# An antibody Fv against holo-[acyl-carrier-protein] synthase

Let us begin with the starting design, an antibody Fv that sat mainly through its light chain on a lysine-rich, largely helical patch of bacterial holo-[acyl-carrier-protein] synthase. Every structure and outcome here was computed, and none was measured.

Starting design: VH: EVQLVESGGGLVQPGGSLKLSCAASGFTFSDYSMNWVRQAPGKGLEWVARINSKSKNYDTYYADSVKDRFTISRDDSKNTAYLQMNNLKTEDTAVYYCARDYDDDDWDFAYWGQGTLVTVSS VL: QTVVTQEPSLTVSPGGTVTLTCGSSTGAIDVFNYVNWVQQKPGQAPRGLIGSDFGRFSGTPARFSGSLLGGKAALTLSGVQPEDEAEYYCLLELEDGAVFGGGTKLTVL

Target: MIFGIGVDIVKISRIKNMKSCDKFAKKILSDKELSNFNELDENSKISYLSKQFAAKEAFSKAFGTGISGDVRLKEIRILRNENGKPYMHAGKVLKKHMDNLGIREAHVSLSDEDNYVIAYALLER

Predicted starting complex, target first:
């Protein structure tokens, strides 16, 4: 049963034109995501950060609360398996929140074009 | 335990000068940016000045209201930040707090001292 | 010149829920605009409450949460306690400085 869905679109130039994308990354990425980000070249950093932000925003909408309380950007962790497929891994606080709501599964899909990233998030009971 | 202790406040006449100190302990001082924030009696908080950490090249920032009159500095060997205040005006009367960022260069003022009172009065 | 606006005062009953907001004169506040929250209890020095990543600092009770709401930063207290009676300031980071809001005096009755 679907708990909620969320979609978000991110204009890549807004992230590209930041004074410091490293500062933004520190503010929104978990330690694991930040480690991955720091190993990338500059062009890959912008693309990665845009995708992570879009996916995190999409999940915040799927929860129905936006970014608040137990639904924080660092708790919504977007990781990749060995085939490069993105998945959401909840931080400890968010996992407890999901358990309380009966949410058992999370799905994410990402698509990007030259100037935009679109993220789709689905939460299941 | 992070501790910040301000000193050097007092009574001064308009046009006078005063130098505040913020003594820090419980953390590696050179790793963190430091800020001065003031609060006039019965009023809200006003950010005054900032000096970045060593890794951020000790860059300095000032509120427009104090620019060219106040100078922030630090001595990492003494774990101390300073605020040199010149050409003081009555509107500079306030409790002056030092505050430390939570993480380097994040502007999240997590830790605060207890403040030192500066009174500028004829 | 950027002005940051907060409700001057709010009242809440013990156990109630209240949301404080923080708005900017220069436009909507989103995740590209960095806001943190500071608490000042009567007669005390300020202390940091919630960072710009919405994380609670050490010692911040779980009943405090930060969020974005309708183009503003928001601080929500759920299950308010009498000791939460205080002034609450938001701080908006600018390119070369920062601006505090005017503060919200929260009364718990």
């Amino acid at each position: 049963m679907i708990f909620g869905i969320g979609v978000d679109i991110v204009k890549i130039s807004r992230i590209k034109n930041m004074k410091s994308c490293d500062k933004f990354a520190k503010k929104i990425l978990s330690d694991k995501e930040l480690s991955n980000f720091n190993e990338l070249d500059e062009n890959s950093k912008i693309s990665y950060l845009s995708k992570q932000f879009a996916a995190k925003e999409a999940f915040s909408k799927a929860f129905g609360t936006g970014i608040s309380g137990d639904v924080r950007l660092k708790e919504i962790r977007i990781l990749r398996n060995e085939n490069g497929k993105p998945y959401m891994h909840a931080g400890k606080v968010l996992k407890k929140h999901m358990d309380n709501l009966g949410i058992r599964e999370a799905h994410v899909s990402l698509s990007d074009e030259d100037n935009y990233v679109i993220a789709y998030a689905l939460l299941e009971r | 335990e992070v501790q910040l202790v301000e000193s050097g406040g007092g009574l001064v006449q308009p046009g006078g000068s005063l130098k505040l100190s913020c003594a820090a302990s419980g953390f590696t001082f050179s790793d963190y940016s430091m800020n001065w924030v003031r609060q006039a009696p019965g009023k809200g908080l006003e950010w005054v000045a900032r000096i970045n950490s060593k890794s951020k090249n000790y860059d300095t920032y000032y509120a427009d209201s104090v620019k060219d009159r106040f100078t922030i500095s630090r001595d990492d060997s003494k774990n101390t930040a300073y605020l040199q205040m010149n050409n003081l005006k009555t509107e500079d009367t306030a409790v002056y707090y030092c505050a430390r960022d939570y993480d380097d260069d994040d502007w999240d003022f997590a830790y605060w001292g207890q403040g030192t009172l500066v009174t500028v009065s004829s | 010149q950027t002005v940051v606006t907060q409700e001057p005062s709010l009242t809440v009953s013990p156990g109630g829920t209240v949301t404080l907001t923080c708005g900017s004169s220069t436009g909507a506040i989103d995740v590209f605009n960095y806001v943190n929250w500071v608490q000042q209890k009567p007669g005390q020095a300020p202390r940091g409450l919630i960072g710009s990543d919405f994380g609670r600092f050490s010692g911040t009770p779980a009943r405090f949460s930060g969020s974005l709401l309708g183009g503003k930063a928001a601080l929500t207290l759920s299950g308010v306690q009498p000791e939460d009676e205080a002034e609450y300031y938001c701080l908006l980071e600018l390119e070369d400085g920062a601006v505090f809001g005017g503060g919200t005096k929260l009364t718990v009755l």

Binder residues carry H: for the heavy chain or L: for the light, and target residues have no prefix. Numbering is sequential along each chain, following no antibody scheme.

L:Phe32 nestled among Arg14, Ile15, Met18, Phe24 and Phe53. L:Val31 also met Phe53, L:Tyr34 lay against Phe24 and Lys27, and L:Phe54 rested on Ile67. Salt bridges joined L:Asp30 to Arg14 and L:Glu93 to Lys23, while L:Ser52 and the H:Asp106 backbone hydrogen-bonded to Lys27. This design was our first running best.

## 1. L:p.Tyr34Val

The first mutant put valine in place of the tyrosine lying against Phe24 and Lys27. The model said this greatly weakened the interface, so the starting design stayed. No reliable pose emerged. Presumably a short, branched side chain could not cover the surface that the ring had covered.

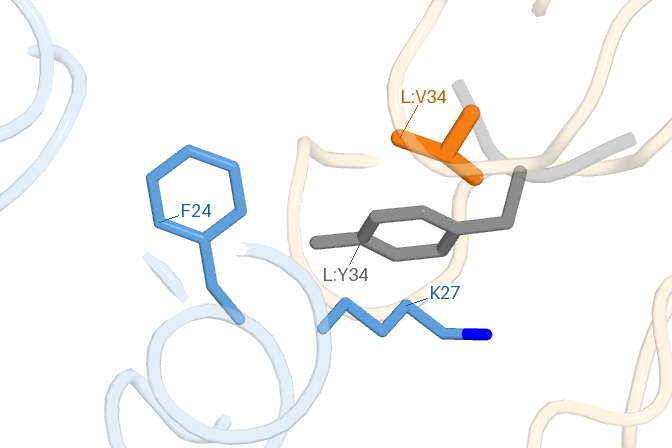
L:p.Tyr34Val beside Phe24 and Lys27, with the old side chain gray, the new one orange and target residues blue. Only one of the repeated predictions is pictured each time, with dashes for its possible hydrogen bonds; the description keeps to bonds found in a majority of the models.

## 2. L:p.Glu95Asp

Next, a CDR-L3 glutamate that grazed Lys19 was shortened to aspartate. Introduced into the binder, the mutation improved predicted affinity, and this became the running best. The aspartate still only grazed Lys19, but a backbone-to-backbone hydrogen bond appeared between L:Gly66 and Gly69. The benefit may have come from a small shift in seating.

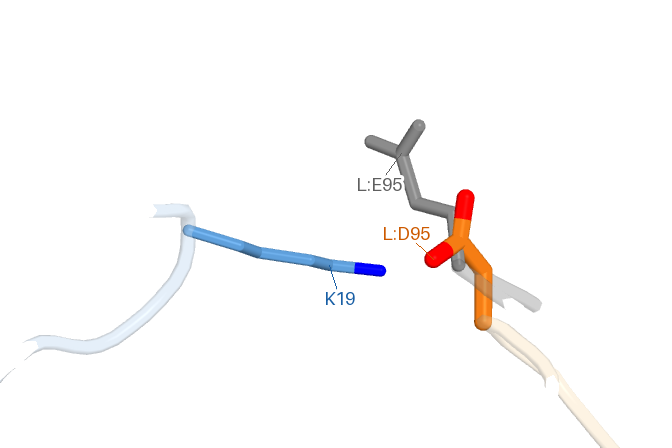
L:p.Glu95Asp beside target Lys19.

## 3. H:p.Asp104Ser

In CDR-H3, an aspartate brushing Lys26 became serine. Against the running best, this mutant lost on predicted affinity and was dropped. Serine still brushed Lys26, and H:Asp103 now leaned on that lysine, but backbone hydrogen bonds from H:Asp105 to Lys23 and H:Asp106 to Lys27 disappeared. Removing negative charge near these lysines may have reduced attraction.

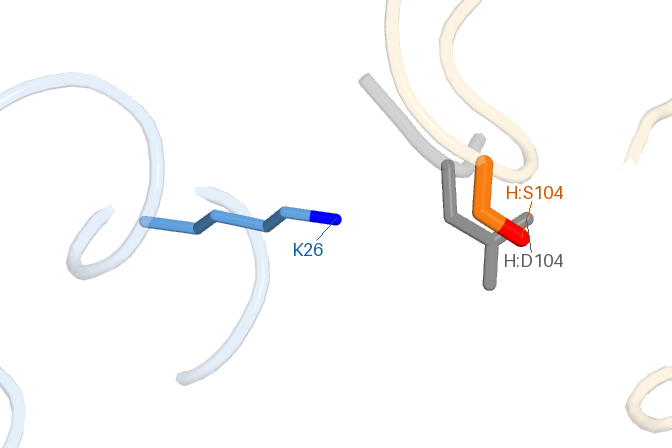
H:p.Asp104Ser beside target Lys26.

## 4. L:p.Ser52Trp

Here the CDR-L2 serine that hydrogen-bonded to Lys27 became tryptophan. The computed effect was unfavorable for binding, and serine stayed. The model could not place this mutant with confidence, perhaps because the bulky indole did not fit.

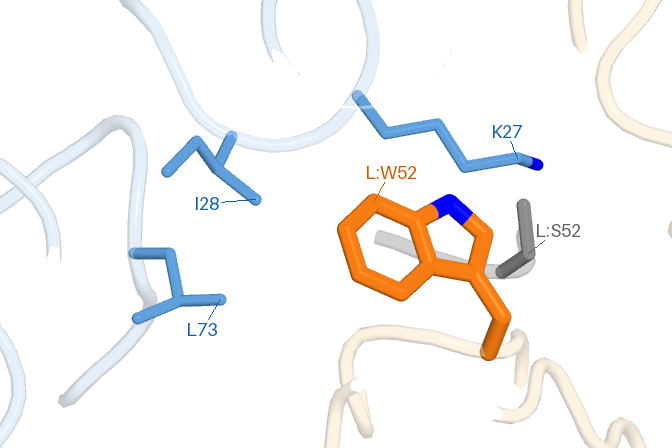
L:p.Ser52Trp with target Lys27, Ile28 and Leu73.

## 5. H:p.Asp108Thr

Back in CDR-H3, threonine replaced an aspartate in marginal contact with Lys27. For this mutant, predicted binding was higher, and the mutation joined L:p.Glu95Asp in the running best.

The threonine made no lasting target contact, but notice how Lys27 changed partners. It gave up hydrogen bonds with H:Asp106 and L:Ser52 and took up the backbones of L:Val31 and L:Asn33. The H:Asp105 bond to Lys23 also went. The gain was probably indirect, with Lys27 settling against CDR-L1.

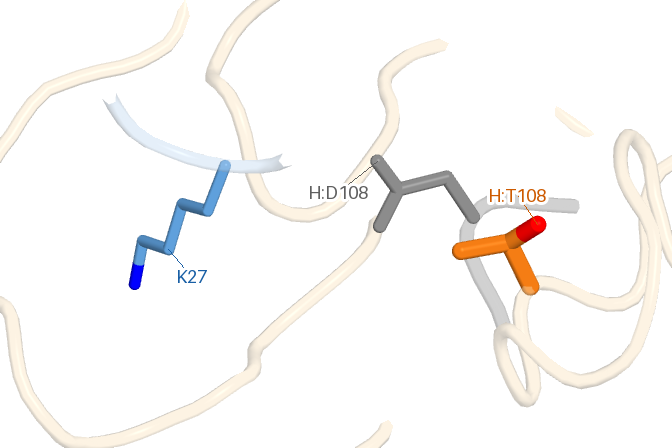
H:p.Asp108Thr beside target Lys27.

## 6. L:p.Tyr34Met

L:Tyr34, by now resting on Lys23 and Lys27, was exchanged for methionine. This mutation within the binding region strongly disfavored modelled binding and was discarded. No dependable pose was found. Methionine is hydrophobic but flexible, and it probably could not substitute for a flat ring beneath the lysines' carbon chains.

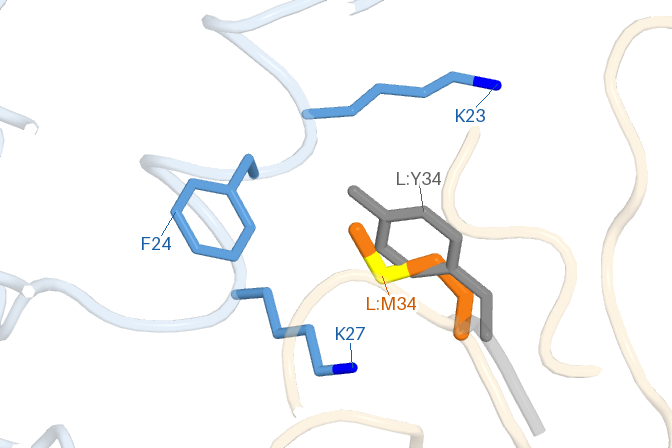
L:p.Tyr34Met with target Lys23, Phe24 and Lys27.

## 7. L:p.Glu93Gln

Now take the CDR-L3 glutamate salt-bridged to Lys23, which became glutamine. The model predicted a much weaker interface, so glutamate stayed. Glutamine still hydrogen-bonded to Lys23, and L:Asp95 gained packing and a salt bridge with Lys19, without making up the difference. Since glutamine nearly preserves the shape, the missing charge was the likely cause.

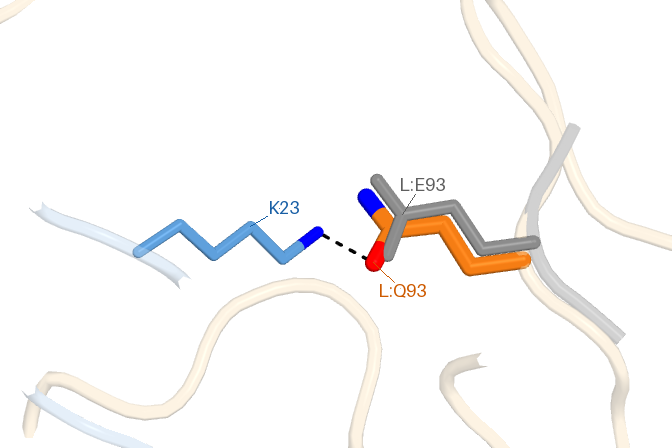
L:p.Glu93Gln beside target Lys23.

## 8. H:p.Trp107His

Histidine replaced a CDR-H3 tryptophan that scarcely reached Lys23. In the binder, this severely compromised predicted affinity, and it was not kept. Histidine scarcely reached Lys23 either. Elsewhere, L:Tyr34 gained a hydrogen bond to the Phe24 backbone, L:Phe54 met Arg72, and L:Asp95 traded its backbone hydrogen bond to Lys19 for packing. These contacts did not explain so large a loss; the tryptophan may have supported the binder's own loops.

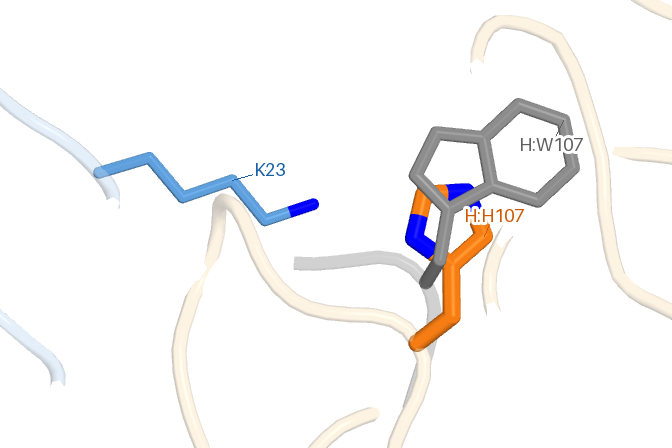
H:p.Trp107His beside target Lys23.

## 9. H:p.Asp106Ser and H:p.Ala110Pro

Two CDR-H3 mutations came together: serine for an aspartate grazing Lys23, and proline for an alanine without stable target contact. Against the running best, the pair won on predicted affinity, and both were carried forward. Neither position gained contacts, but the H:Asp105 backbone recovered its hydrogen bond to Lys23. Proline might have steadied the loop, though we cannot credit either mutation alone.

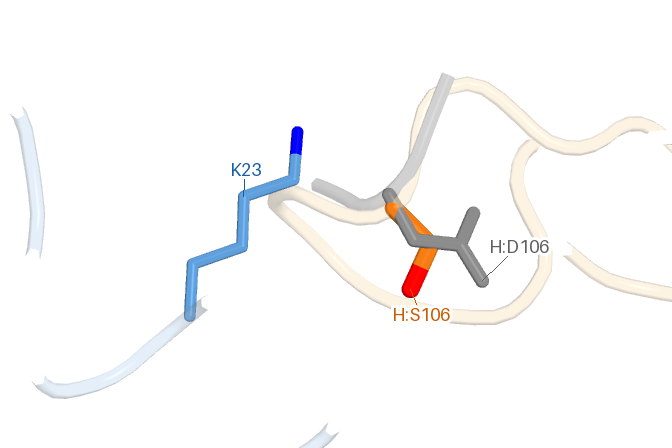
H:p.Asp106Ser beside target Lys23.

## 10. L:p.Tyr34Phe

This mutation removed just the hydroxyl from the tyrosine against Lys23 and Lys27. Its predicted effect on binding was unfavorable, so tyrosine remained. Phenylalanine kept that packing, and L:Phe54 gained contact with Arg72. The contacts left the loss unexplained, although the comparison suggested that the hydroxyl contributed something beyond the ring.

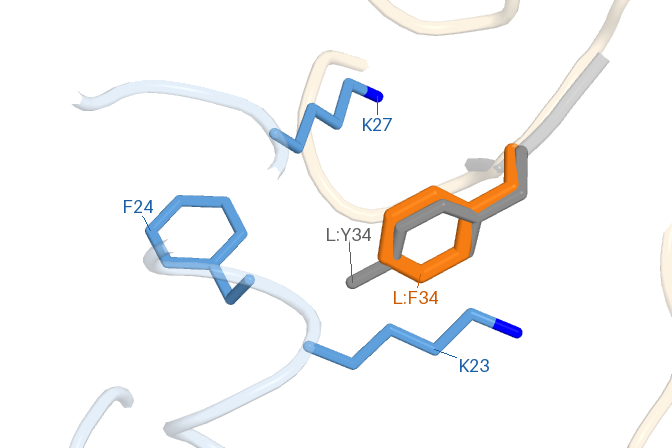
L:p.Tyr34Phe with target Lys23, Phe24 and Lys27.

## 11. L:p.Val31Gly and L:p.Ser52Thr

Glycine replaced the valine that touched Phe53 and bonded through its backbone to Lys27, while threonine replaced the serine now skimming Lys27. For this pair, computed binding was lower, and neither was kept.

Glycine retained the hydrogen bond but lost Phe53, and threonine still skimmed Lys27. L:Phe32 picked up Ile15 and L:Tyr34 picked up Phe24, but L:Asp53 stopped packing against Lys27, and H:Lys56 approached the similarly charged Lys26. Lost packing and repulsion were plausible costs, though the mutations were not separated.

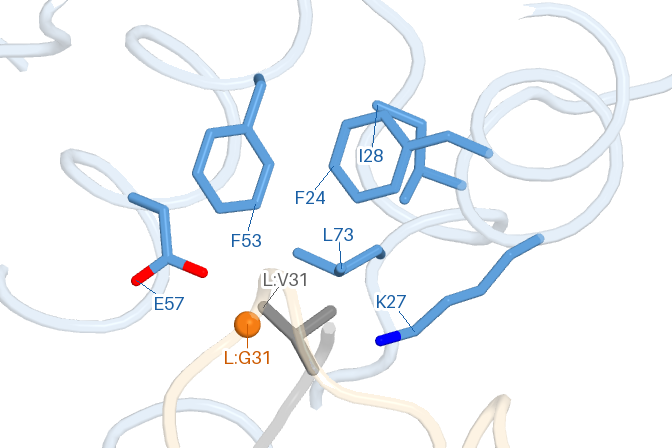
L:p.Val31Gly with target residues including Lys27 and Phe53.

## 12. L:p.Asp30Gln

By this point L:Asp30 only lightly touched Arg14 and Lys27, and it became glutamine. This change within CDR-L1 was predicted to disfavor binding strongly, and was set aside.

Glutamine just grazed Arg14. The backbones of L:Val31 and L:Asn33 released Lys27, and L:Phe32 left Phe53. In exchange, H:Asp104 salt-bridged to Lys26, H:Asp105 met Lys23, and L:Ser52 hydrogen-bonded to Lys27. The aspartate may have helped position its loop between the positive side chains.

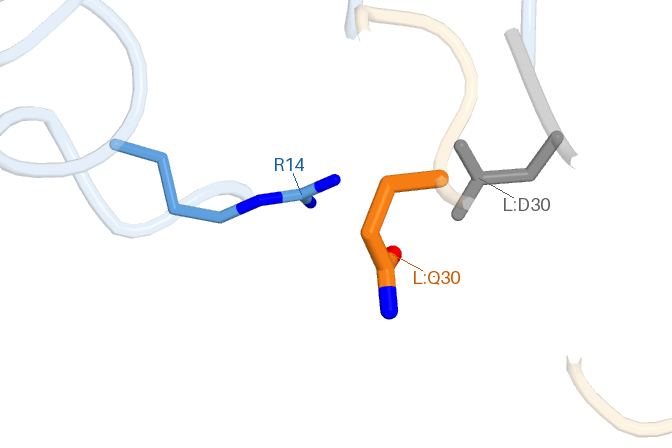
L:p.Asp30Gln beside target Arg14.

## 13. L:p.Phe32Trp

Consider next the phenylalanine tucked among Arg14, Met18, Phe24 and Phe53, which was enlarged to tryptophan. According to the model, the interface weakened, so the running best stood. Tryptophan kept all those neighbors and added Ile15, so the contacts alone offered no explanation. Possibly the larger ring strained the fit.

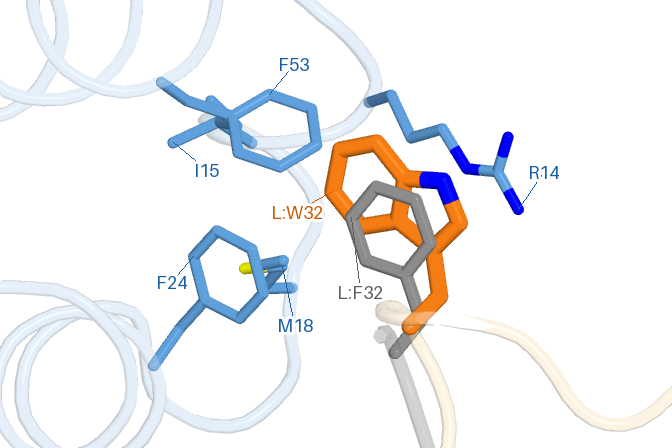
L:p.Phe32Trp with target Arg14, Ile15, Met18, Phe24 and Phe53.

## 14. L:p.Ser52Ala and L:p.Asp53Ile

In CDR-L2, alanine replaced the serine skimming Lys27, and isoleucine replaced an aspartate that lay against Lys27 and Lys74, salt-bridging to the latter. Introduced together, they badly compromised expected affinity and were dropped. The pose was too uncertain to read. Placing a hydrophobic residue where an acid had met lysines seemed the likelier cause, but the alanine could have contributed.

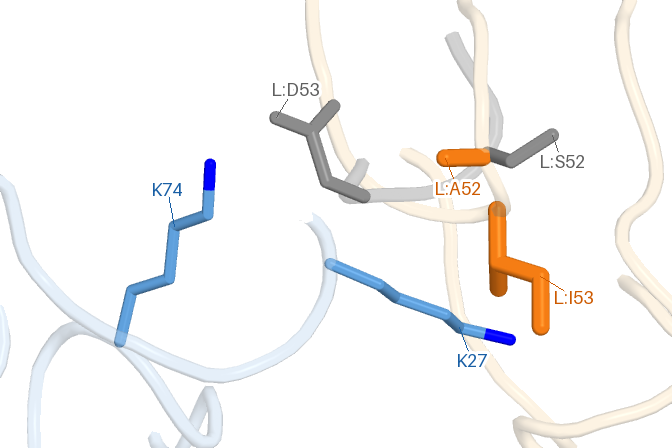
L:p.Asp53Ile and L:p.Ser52Ala laid onto the earlier design's pose, with target Lys27 and Lys74.

## 15. L:p.Val31Asn

L:Val31, with its side chain on Phe53 and its backbone bonded to Lys27, became asparagine. The mutant roughly tied with the running best on predicted affinity, and valine stayed. Asparagine preserved those contacts and hydrogen-bonded to Glu57, while L:Phe32 reached Ile15 and L:Asp96 salt-bridged to Lys19. The cost of stripping water from a polar amide may have offset the additions.

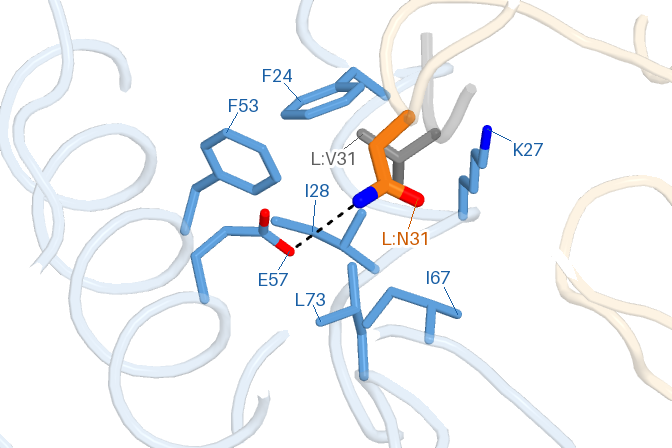
L:p.Val31Asn with target residues including Lys27, Phe53 and Glu57.

## 16. L:p.Val31Tyr and L:p.Glu93Lys

Here that same valine, against Phe53 and Lys27, became tyrosine, and the glutamate paired with Lys23 became lysine. The computed effect was highly unfavorable for binding, and both were discarded. No trustworthy pose resulted. Repulsion from Lys23 would fit the earlier glutamine result, but tyrosine might also have crowded its site.

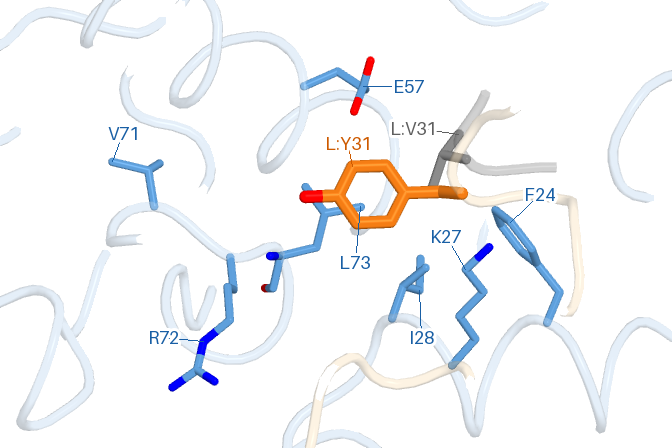
L:p.Val31Tyr laid onto the earlier design's pose, with target residues including Phe24, Lys27 and Glu57.

## The overall best and what the target wanted

The best design was mutant 9, carrying L:p.Glu95Asp, H:p.Asp108Thr, H:p.Asp106Ser and H:p.Ala110Pro. Its predicted binding was far better than the start's, with moderate confidence in the modelled interface.

Final design: VH: EVQLVESGGGLVQPGGSLKLSCAASGFTFSDYSMNWVRQAPGKGLEWVARINSKSKNYDTYYADSVKDRFTISRDDSKNTAYLQMNNLKTEDTAVYYCARDYDDDSWTFPYWGQGTLVTVSS VL: QTVVTQEPSLTVSPGGTVTLTCGSSTGAIDVFNYVNWVQQKPGQAPRGLIGSDFGRFSGTPARFSGSLLGGKAALTLSGVQPEDEAEYYCLLELDDGAVFGGGTKLTVL

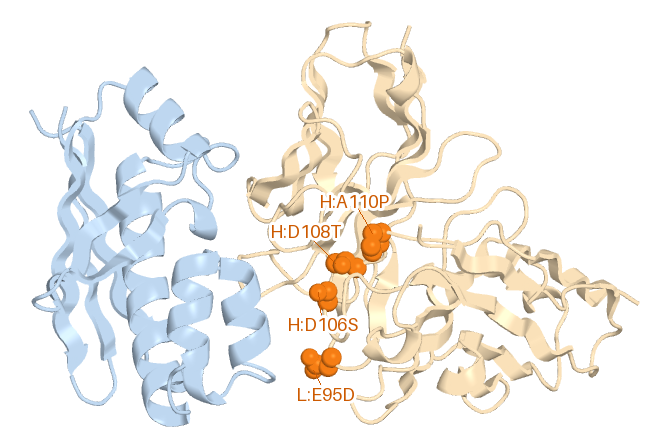
The whole final complex, with the target pale blue, the binder pale orange and side chains differing from the start as orange spheres.

So what should we take away? The predictions favored an aromatic core in CDR-L1: phenylalanine at L:32, among Arg14, Met18, Phe24 and Phe53, and tyrosine at L:34, against Lys23 and Lys27. Position L:31 suited a modest side chain, valine or asparagine, with its backbone and that of L:Asn33 holding Lys27.

Around that core, they favored acids facing lysines: most clearly L:Glu93 with Lys23, and also L:Asp53 with Lys74 and H:Asp103 with Lys26, although the last was never mutated. The backbones of L:Asp95 and H:Asp105 bonded to Lys19 and Lys23. The predictions also favored keeping L:Asp30, H:Asp104 and H:Trp107, despite their faint contacts.

They argued against tryptophan at L:32 or L:52, losing the ring or hydroxyl at L:34, and neutralizing L:Glu93. Yet not every acid was needed, as H:106 and H:108 showed. Every predicted gain came from the edge of the interface, in CDR-H3 or CDR-L3, with the core side chains left unchanged.